Biochemist: Which surface of the target does this antibody Fv cover?

Structural biologist: The target is riboflavin kinase from Rikenellaceae, and the modelled site spans several strands and the loops and helices around them. All structures here are computed, and so is every verdict on whether a mutation strengthens, weakens or maintains binding.

Biochemist: Here are the sequences, numbered sequentially along each chain rather than by an antibody scheme.

Target: MIIIKGAVIKGQQLGRRMGFPTANIDAHDKRVDNGVYRSMVRIGTECYRAMTNVGLRPSVDGRTRLLEAHIFDFDRDIYGETIQVELLDKIRDEQKFSSIEELQRQLQRDAELCRQ

Starting Fv: VH: QVQLVESGGGVVRPGRSLRLSCAASGFTISSSSMNWVRQAPGKGLEWVAYIELFRGKTYYRDSVKGRFTISRDDSKNTLYLQMNSLRTEDTAVYYCARDAYEIDSPFHVVSAMDVWGLGTTVTVSS VL: DIVMTQSPLSLSVTPGEPASISCRSSQSLLYILGVTFLDWYLQKPGHSPQLLIYLASKRASGVPDRFSGSGSGTEYTLKISRVEAEDVGVYYCMQGYDDPDTFGQGTKLEIK

Predicted structure:
């Protein structure tokens, strides 16, 4: 179990049209393996089930490592709020997808595992 | 061949309702997020509404929220826009448009409207 | 709402000459992954809009390489290296960074 705390970066626009928004945290200094995790997100006194990706992404100043949490049953903007993400277990490594249909199917499977 | 065809436009008085249809062919409508965009006579483009791919949640521009409802019927491969309490400022050509996706990361995609319908005209006048 | 401002609002171009259209946003469209939520559309006379450029610089399928997009932050440019008669119409930029999606006012391109 690994706990990561950080302020939510503005930019839930990735995935919004797909209906899979994420709360993003800078993870460049965090000692955690890349991958997709079953997780919990704490926002103040609230706690939510989540599905979290940790991965390396390009950036203007070099490489950026992001924690991207999709919070289940959650639909408000928390830009700038500090959240705590508890990574429970890694469900898979990151994958490349060649189509939106492949991505959608995999995200549906991941969500089923992470909603418990 | 991917195609979108709108229908259901017409001339109506303020306060009336219309339902626009957008028939899709060459792809499955439930595999894309879908949009309505309108263009008032002699004016530019204005986004109206969209429906998400994964959750099916709907979003509206403020000026139509509560009056318009976007929906889809997967068995008919058709997108709808139910327009209630129509106003003269709703007069426009209405287009439906499909989002195409580029997969940017293993967890996210970005989108742009790659296929547009032919448009259907709605005129609201007294 | 993010305001998109195009310049010029109209232009006349001699065939074979270049054209350039600017688009400015009221806030940055650059996302932390280097993704820029700026698209360009062309509406030819009597037709529905068609996608030209997405993500500020990527050409949509079937779009000739004489069209190019550039820019970042709040300033974006669409360039046509050699204008052809088929390029007449109204060009719109659009941001997809934040709800609601918003378009520029359009730039009408005509042939001299």
């Amino acid at each position: 179990m690994i706990i990561i705390k950080g302020a939510v970066i503005k930019g839930q626009q990735l995935g919004r049209r797909m209906g899979f928004p994420t709360a993003n945290i800078d993870a460049h200094d965090k000692r955690v393996d890349n991958g997709v995790y079953r997780s919990m997100v704490r926002i103040g006194t609230e706690c939510y089930r989540a599905m979290t990706n940790v991965g390396l992404r390009p950036s203007v100043d070099g490489r950026t490592r992001l924690l991207e949490a999709h919070i289940f049953d959650f639909d408000r903007d928390i830009y700038g709020e500090t959240i705590q993400v508890e990574l429970l277990d890694k469900i898979r490594d990151e994958q490349k997808f060649s189509s939106i249909e492949e991505l959608q199917r995999q995200l549906q499977r991941d969500a089923e595992l992470c909603r418990q | 061949q991917v195609q979108l065809v709108e229908s259901g436009g017409g001339v109506v008085r303020p306060g009336r309702s219309l339902r626009l249809s957008c028939a899709a062919s060459g792809f499955t409508i439930s595999s894309s997020s879908m949009n309505w965009v309108r263009q008032a006579p002699g004016k530019g483009l204005e986004w109206v509404a969209y429906i998400e791919l994964f959750r099916g949640k709907t979003y509206y521009r403020d000026s139509v929220k509560g009056r318009f409802t976007i929906s889809r019927d997967d068995s008919k491969n058709t997108l709808y826009l139910q327009m209630n309490s129509l106003r003269t400022e709703d007069t426009a050509v209405y287009y439906c448009a499909r989002d195409a996706y580029e997969i940017d990361s293993p967890f996210h995609v970005v989108s742009a409207m790659d296929v547009w319908g032919l448009g259907t005209t709605v005129t609201v006048s007294s | 709402d993010i305001v998109m401002t195009q310049s010029p609002l109209s232009l006349s171009v001699t065939p074979g000459e270049p054209a350039s259209i600017s688009c400015r946003s009221s806030q940055s469209l650059l996302y932390i992954l280097g993704v820029t939520f700026l698209d360009w559309y062309l509406q030819k006379p009597g037709h529905s809009p068609q996608l030209l450029i997405y993500l500020a610089s990527k050409r949509a399928s079937g779009v000739p390489d004489r069209f190019s997009g550039s820019g970042s932050g709040t300033e974006y440019t669409l360039k046509i290296s050699r204008v052809e008669a088929e390029d007449v119409g109204v060009y719109y930029c659009m941001q997809g960074y934040d709800d609601p999606d918003t378009f520029g006012q359009g730039t009408k391109l005509e042939i001299k």

Each round is compared with the parent sequence, the best design so far. What does heavy V109I in CDR-H3 do?

Structural biologist: It scores below the starting design. Isoleucine adds one carbon to a branched side chain, but neither version is placed reliably on the target, so contacts cannot explain the drop.

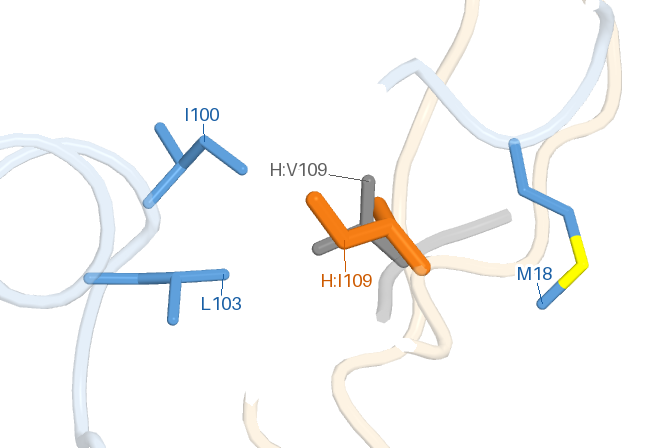
Heavy V109I with target Met18, Ile100 and Leu103, showing the old side chain in gray, the new in orange and target residues in blue. Each close-up shows one of several predicted models, with close polar atoms joined by dashes; the text goes by what most predictions agree on, which may be fewer bonds.

Biochemist: What about heavy L53N with heavy H108S?

Structural biologist: Predicted binding is reduced. CDR-H2 trades a hydrophobic side chain for an amide and CDR-H3 loses a ring, but the poses are uncertain and the two effects cannot be separated.

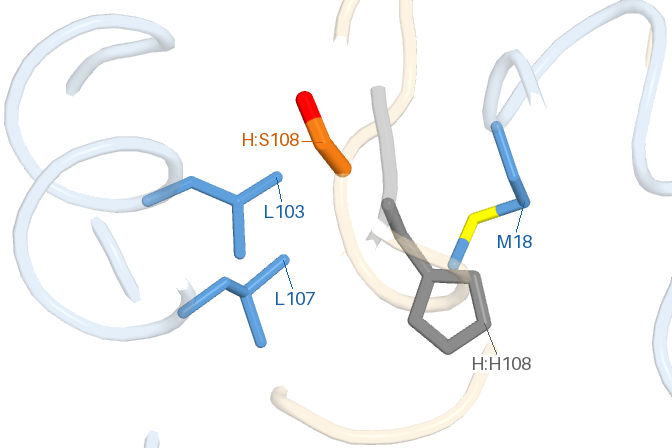
Heavy H108S with target Met18, Leu103 and Leu107, the old binder laid onto the new pose.

Biochemist: And heavy F54K, in CDR-H2?

Structural biologist: Predicted affinity is lower. A flexible, positive side chain replaces an aromatic ring, again without a dependable pose to interpret.

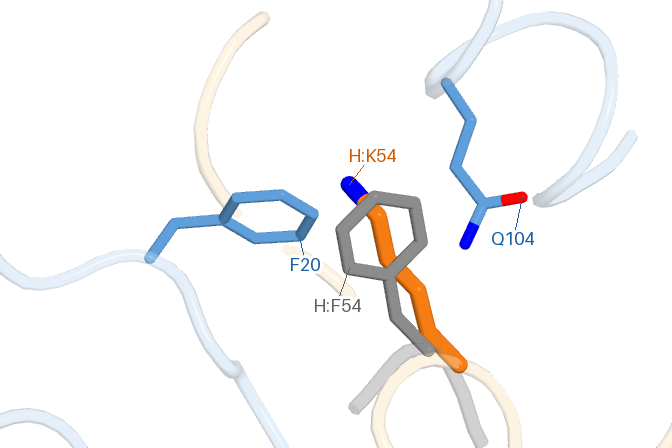
Heavy F54K with target Phe20 and Gln104, the old binder laid onto the new pose.

Biochemist: How does heavy E52N fare in the same loop?

Structural biologist: It also scores below the parent sequence. It removes a negative charge, but its partners cannot be assigned. The starting design stays.

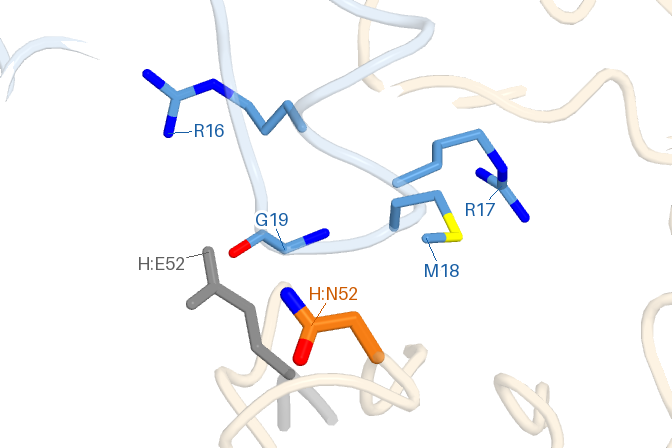
Heavy E52N with target Arg16, Arg17, Met18 and Gly19.

Biochemist: What happens with light F37R, in CDR-L1?

Structural biologist: Predicted binding is improved, and this becomes the parent sequence. Light Phe37 has no trustworthy placement, whereas light Arg37 lies near target Arg16. Like charges should repel, so that contact does not explain the gain.

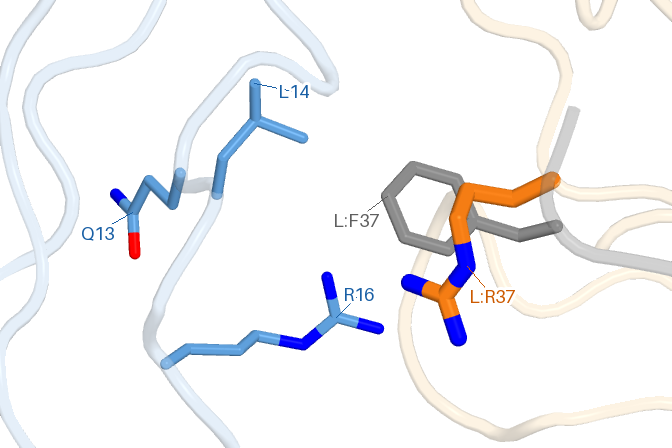
Light F37R with target Gln13, Leu14 and Arg16.

Biochemist: And heavy P106L together with light G34L?

Structural biologist: Predicted affinity is higher, and both carry forward. In CDR-H3, heavy Pro106 only grazes the target, while leucine settles against the hydrophobic target residues Val36, Phe97 and Leu107. In CDR-L1, light Gly34 has no lasting partner; leucine lies against target Pro58, Ser59 and Val60 and forms a backbone hydrogen bond with that proline. Light Asp101 also gains a salt bridge to target Arg16. Burying more nonpolar surface probably helps, though neither mutation can take the credit alone.

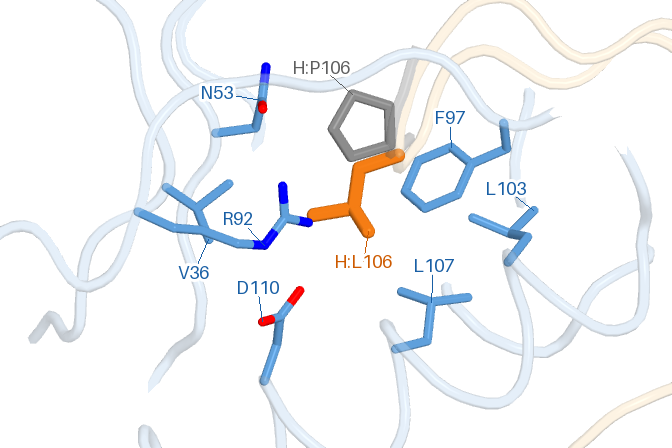
Heavy P106L with target Val36, Phe97, Leu103 and Leu107.

Biochemist: What does heavy S105Y do next door?

Structural biologist: Predicted binding is essentially unchanged, so serine stays. Both residues hydrogen-bond to target Arg57, and tyrosine also rests against it. Heavy Asp104 gains a backbone hydrogen bond with target Phe97, but heavy Ile103 leaves target Leu103, so the changes may cancel.

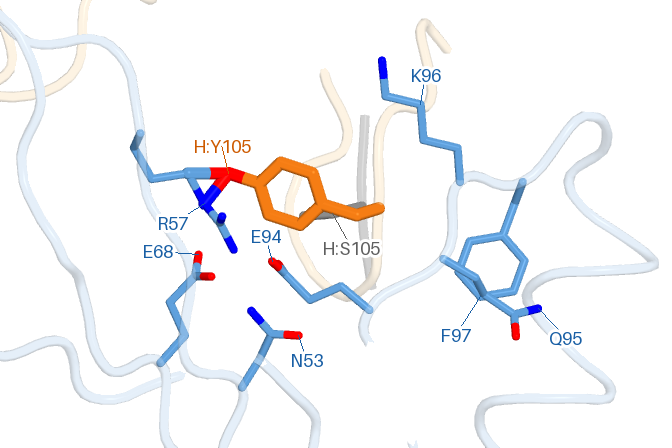
Heavy S105Y with target Asn53, Arg57, Glu68 and Phe97.

Biochemist: How about heavy F54H with light L34N?

Structural biologist: The pair scores below the parent sequence. Heavy Phe54 nestles against target Met18, Phe20, Gln104 and Leu107; histidine keeps the backbone bond to Met18 but packs only against Phe20. Light Asn34 retains just target Ser59, and the salt bridge from light Asp101 to target Arg16 disappears. Both mutations put polar groups where hydrophobic ones fit, so either could be responsible.

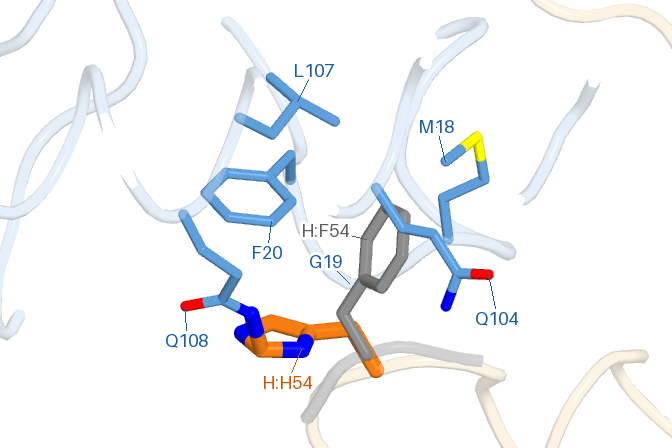
Heavy F54H with target Met18, Phe20, Gln104 and Leu107.

Biochemist: This round combines heavy Y50F, I103M and F107I. What comes of it?

Structural biologist: Predicted affinity is far lower. In CDR-H3, heavy Phe107 spans target Phe20, Thr22, Met51, Asn53, Glu68 and His70, of which isoleucine reaches only Thr22 and Glu68. Heavy Met103 keeps target Ile100 and Leu103 but gives up Phe97 and Ser99. In CDR-H2, heavy Phe50 still meets target Arg17 and adds Arg16. Lost CDR-H3 packing is a plausible cause, despite new polar contacts elsewhere, but this round isolates nothing.

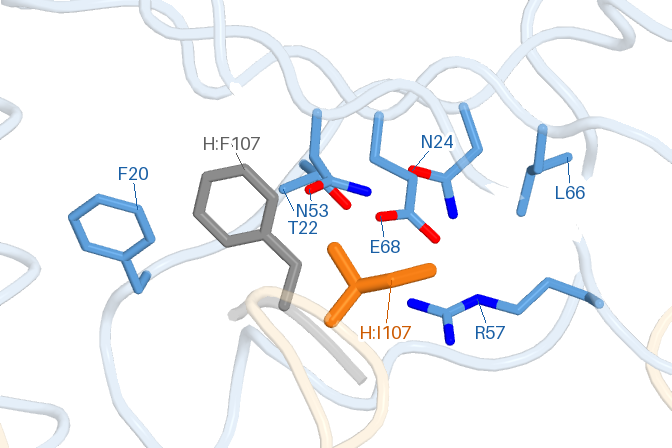
Heavy F107I with target Phe20, Thr22, Asn53 and Glu68.

Biochemist: And heavy L53M with heavy Y101V?

Structural biologist: Predicted binding is reduced. Heavy Met53 preserves leucine's contacts and adds packing against target Arg17. In CDR-H3, heavy Tyr101 covers target Met18 and Ile100, while valine reaches only the latter. Heavy Phe54 also loses its backbone bond to target Met18 and its contact with target Leu107.

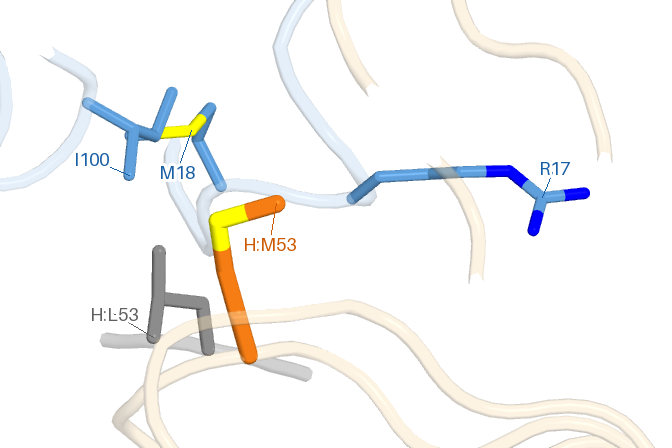
Heavy L53M with target Arg17, Met18 and Ile100.

Biochemist: What does heavy Y101V do alone?

Structural biologist: It too scores below the parent sequence. Contact with target Met18 is again lost, and CDR-L1 rearranges around target Val60. Valine is probably too short to bridge target Met18 and Ile100. The effect of heavy L53M alone remains unknown.

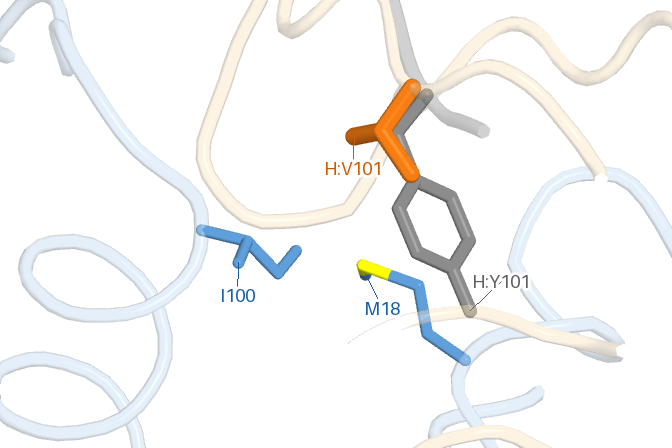
Heavy Y101V with target Met18 and Ile100.

Biochemist: How does heavy S111T, in CDR-H3, compare?

Structural biologist: It scores about level and is not kept. Serine just brushes target Arg17; threonine's extra methyl group allows closer packing there, with no evident benefit.

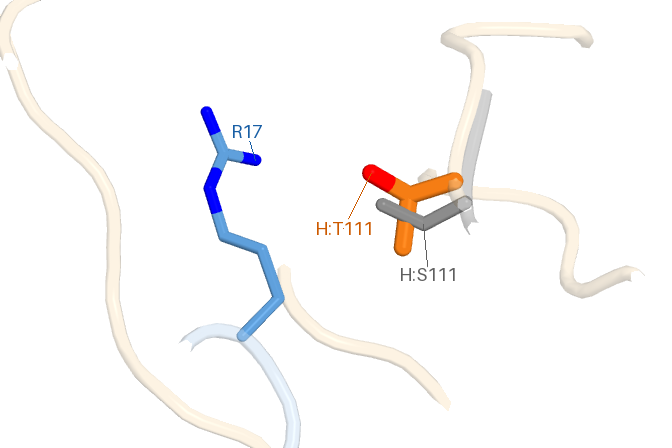
Heavy S111T with target Arg17.

Biochemist: And heavy S111G?

Structural biologist: Here predicted affinity is lower. Glycine loses even the glancing contact with target Arg17, heavy Ile103 leaves target Leu103, and CDR-L1 loses contacts with target Val60. Since serine and threonine both serve, a small side chain may steady the loop where glycine leaves it too flexible.

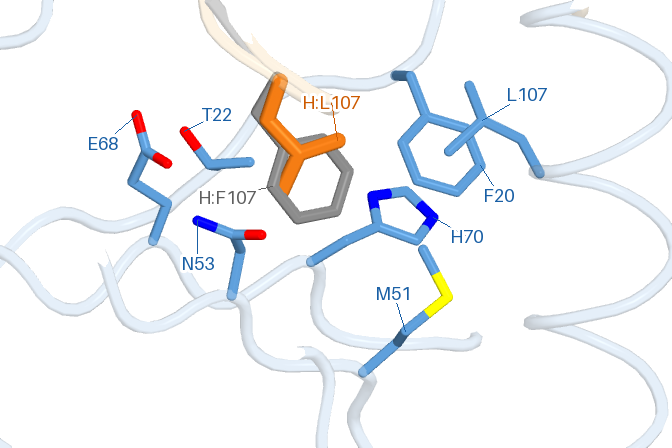
Heavy F107L with target Phe20, Met51, Asn53 and His70.

Biochemist: And heavy F107L, which comes just before that glycine round, on the same parent sequence?

Structural biologist: Predicted binding is reduced. Leucine keeps target Phe20, Thr22 and Glu68 but misses Met51, Asn53 and His70, and light Asp101 loses its salt bridge to target Arg16. Isoleucine also covers less here, suggesting that this surface suits a broad, flat ring. Neither this mutation nor heavy S111G is kept.

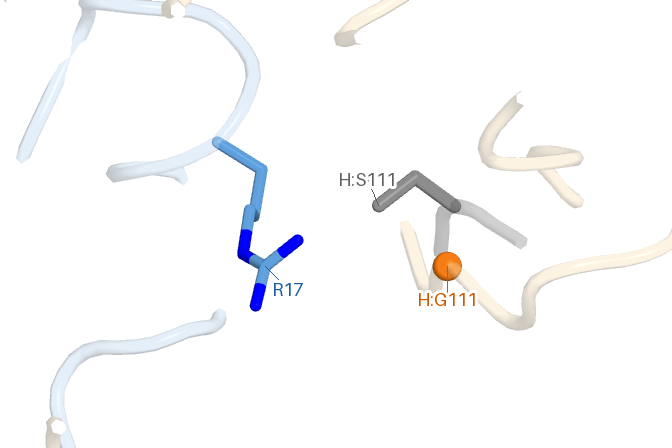
Heavy S111G with target Arg17.

Biochemist: What about light Y97E, in CDR-L3?

Structural biologist: It scores above the parent sequence and replaces it. Tyrosine leans on target Gln12, whereas glutamate hydrogen-bonds to it and adds a backbone-mediated bond with target Arg16. Heavy Phe107 gains a backbone bond to target Gly15, although light Asp101 loses its salt bridge. An acidic hydrogen-bond acceptor plausibly suits this arginine-rich stretch.

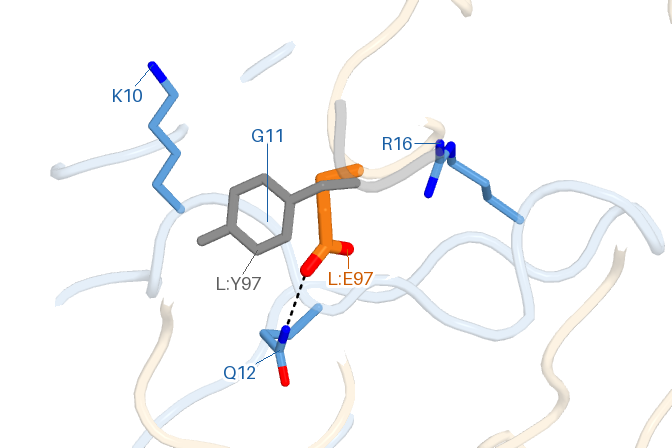
Light Y97E with target Lys10, Gly11, Gln12 and Arg16.

Biochemist: And heavy D104I with light L33G and V35T?

Structural biologist: Predicted binding is improved, and all three are kept. In CDR-H3, heavy position 104 trades a salt bridge with target Lys96 for packing against target Pro58. In CDR-L1, light Gly33 gives up leucine's contacts with target Gln12, Arg57 and Leu66 and takes over a backbone bond to target Val60 from light Ile32. Light Thr35 keeps a hydrogen bond to target Gln12 while its packing moves from target Leu14 to Ser59. Heavy Val109 gains a backbone bond to target Leu14, and heavy His108 loses hydrogen bonds to target Arg57 and Glu68. The loops seem to resettle together, so no single mutation earns the credit.

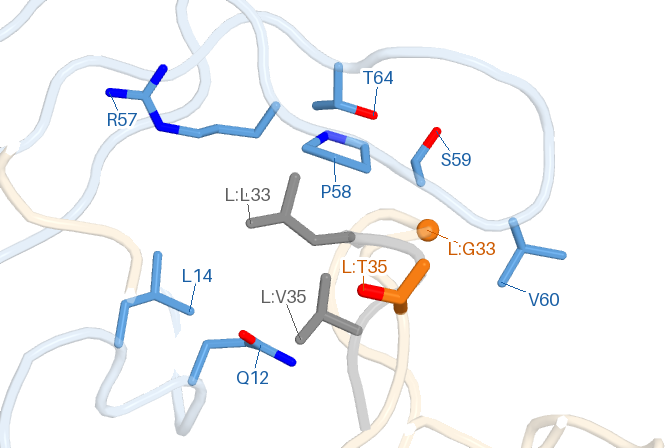
Light L33G and V35T with target Gln12, Leu14, Arg57, Ser59 and Val60.

Biochemist: Which design is best overall?

Structural biologist: That one, carrying heavy D104I and P106L and light L33G, G34L, V35T, F37R and Y97E. It scores far above the start, with moderate confidence in its predicted interface.

Final Fv: VH: QVQLVESGGGVVRPGRSLRLSCAASGFTISSSSMNWVRQAPGKGLEWVAYIELFRGKTYYRDSVKGRFTISRDDSKNTLYLQMNSLRTEDTAVYYCARDAYEIISLFHVVSAMDVWGLGTTVTVSS VL: DIVMTQSPLSLSVTPGEPASISCRSSQSLLYIGLTTRLDWYLQKPGHSPQLLIYLASKRASGVPDRFSGSGSGTEYTLKISRVEAEDVGVYYCMQGEDDPDTFGQGTKLEIK

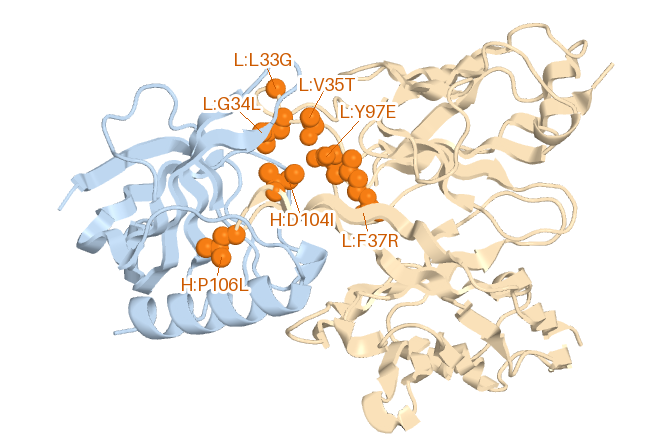
The whole final complex, with the target pale blue, the binder pale orange and side chains that differ from the start as orange spheres.

Biochemist: So what does this target want from a binder?

Structural biologist: The predictions favor a hydrophobic, aromatic center: heavy Phe107 across target Phe20, Met51 and His70, and heavy Tyr101 over target Met18 and Ile100. Heavy Phe54, Ile103 and Leu106 extend that packing, although only the first is tested alone.

Around it, they favor CDR-H2 backbone bonds to target Arg17 and Met18, and light Gly33, Leu34 and Thr35 fitted along the target's Arg57 to Thr64 segment. Acidic side chains suit the polar edge, where light Glu97 meets target Gln12, and heavy Asp99 and light Asp99 and Asp101 form salt bridges with target Arg16 or Arg17. Light Arg37 is favored too, for unclear reasons.

They argue against aliphatic replacements for the rings at heavy 101 and 107, polar or charged residues at heavy 54, and glycine at heavy 111.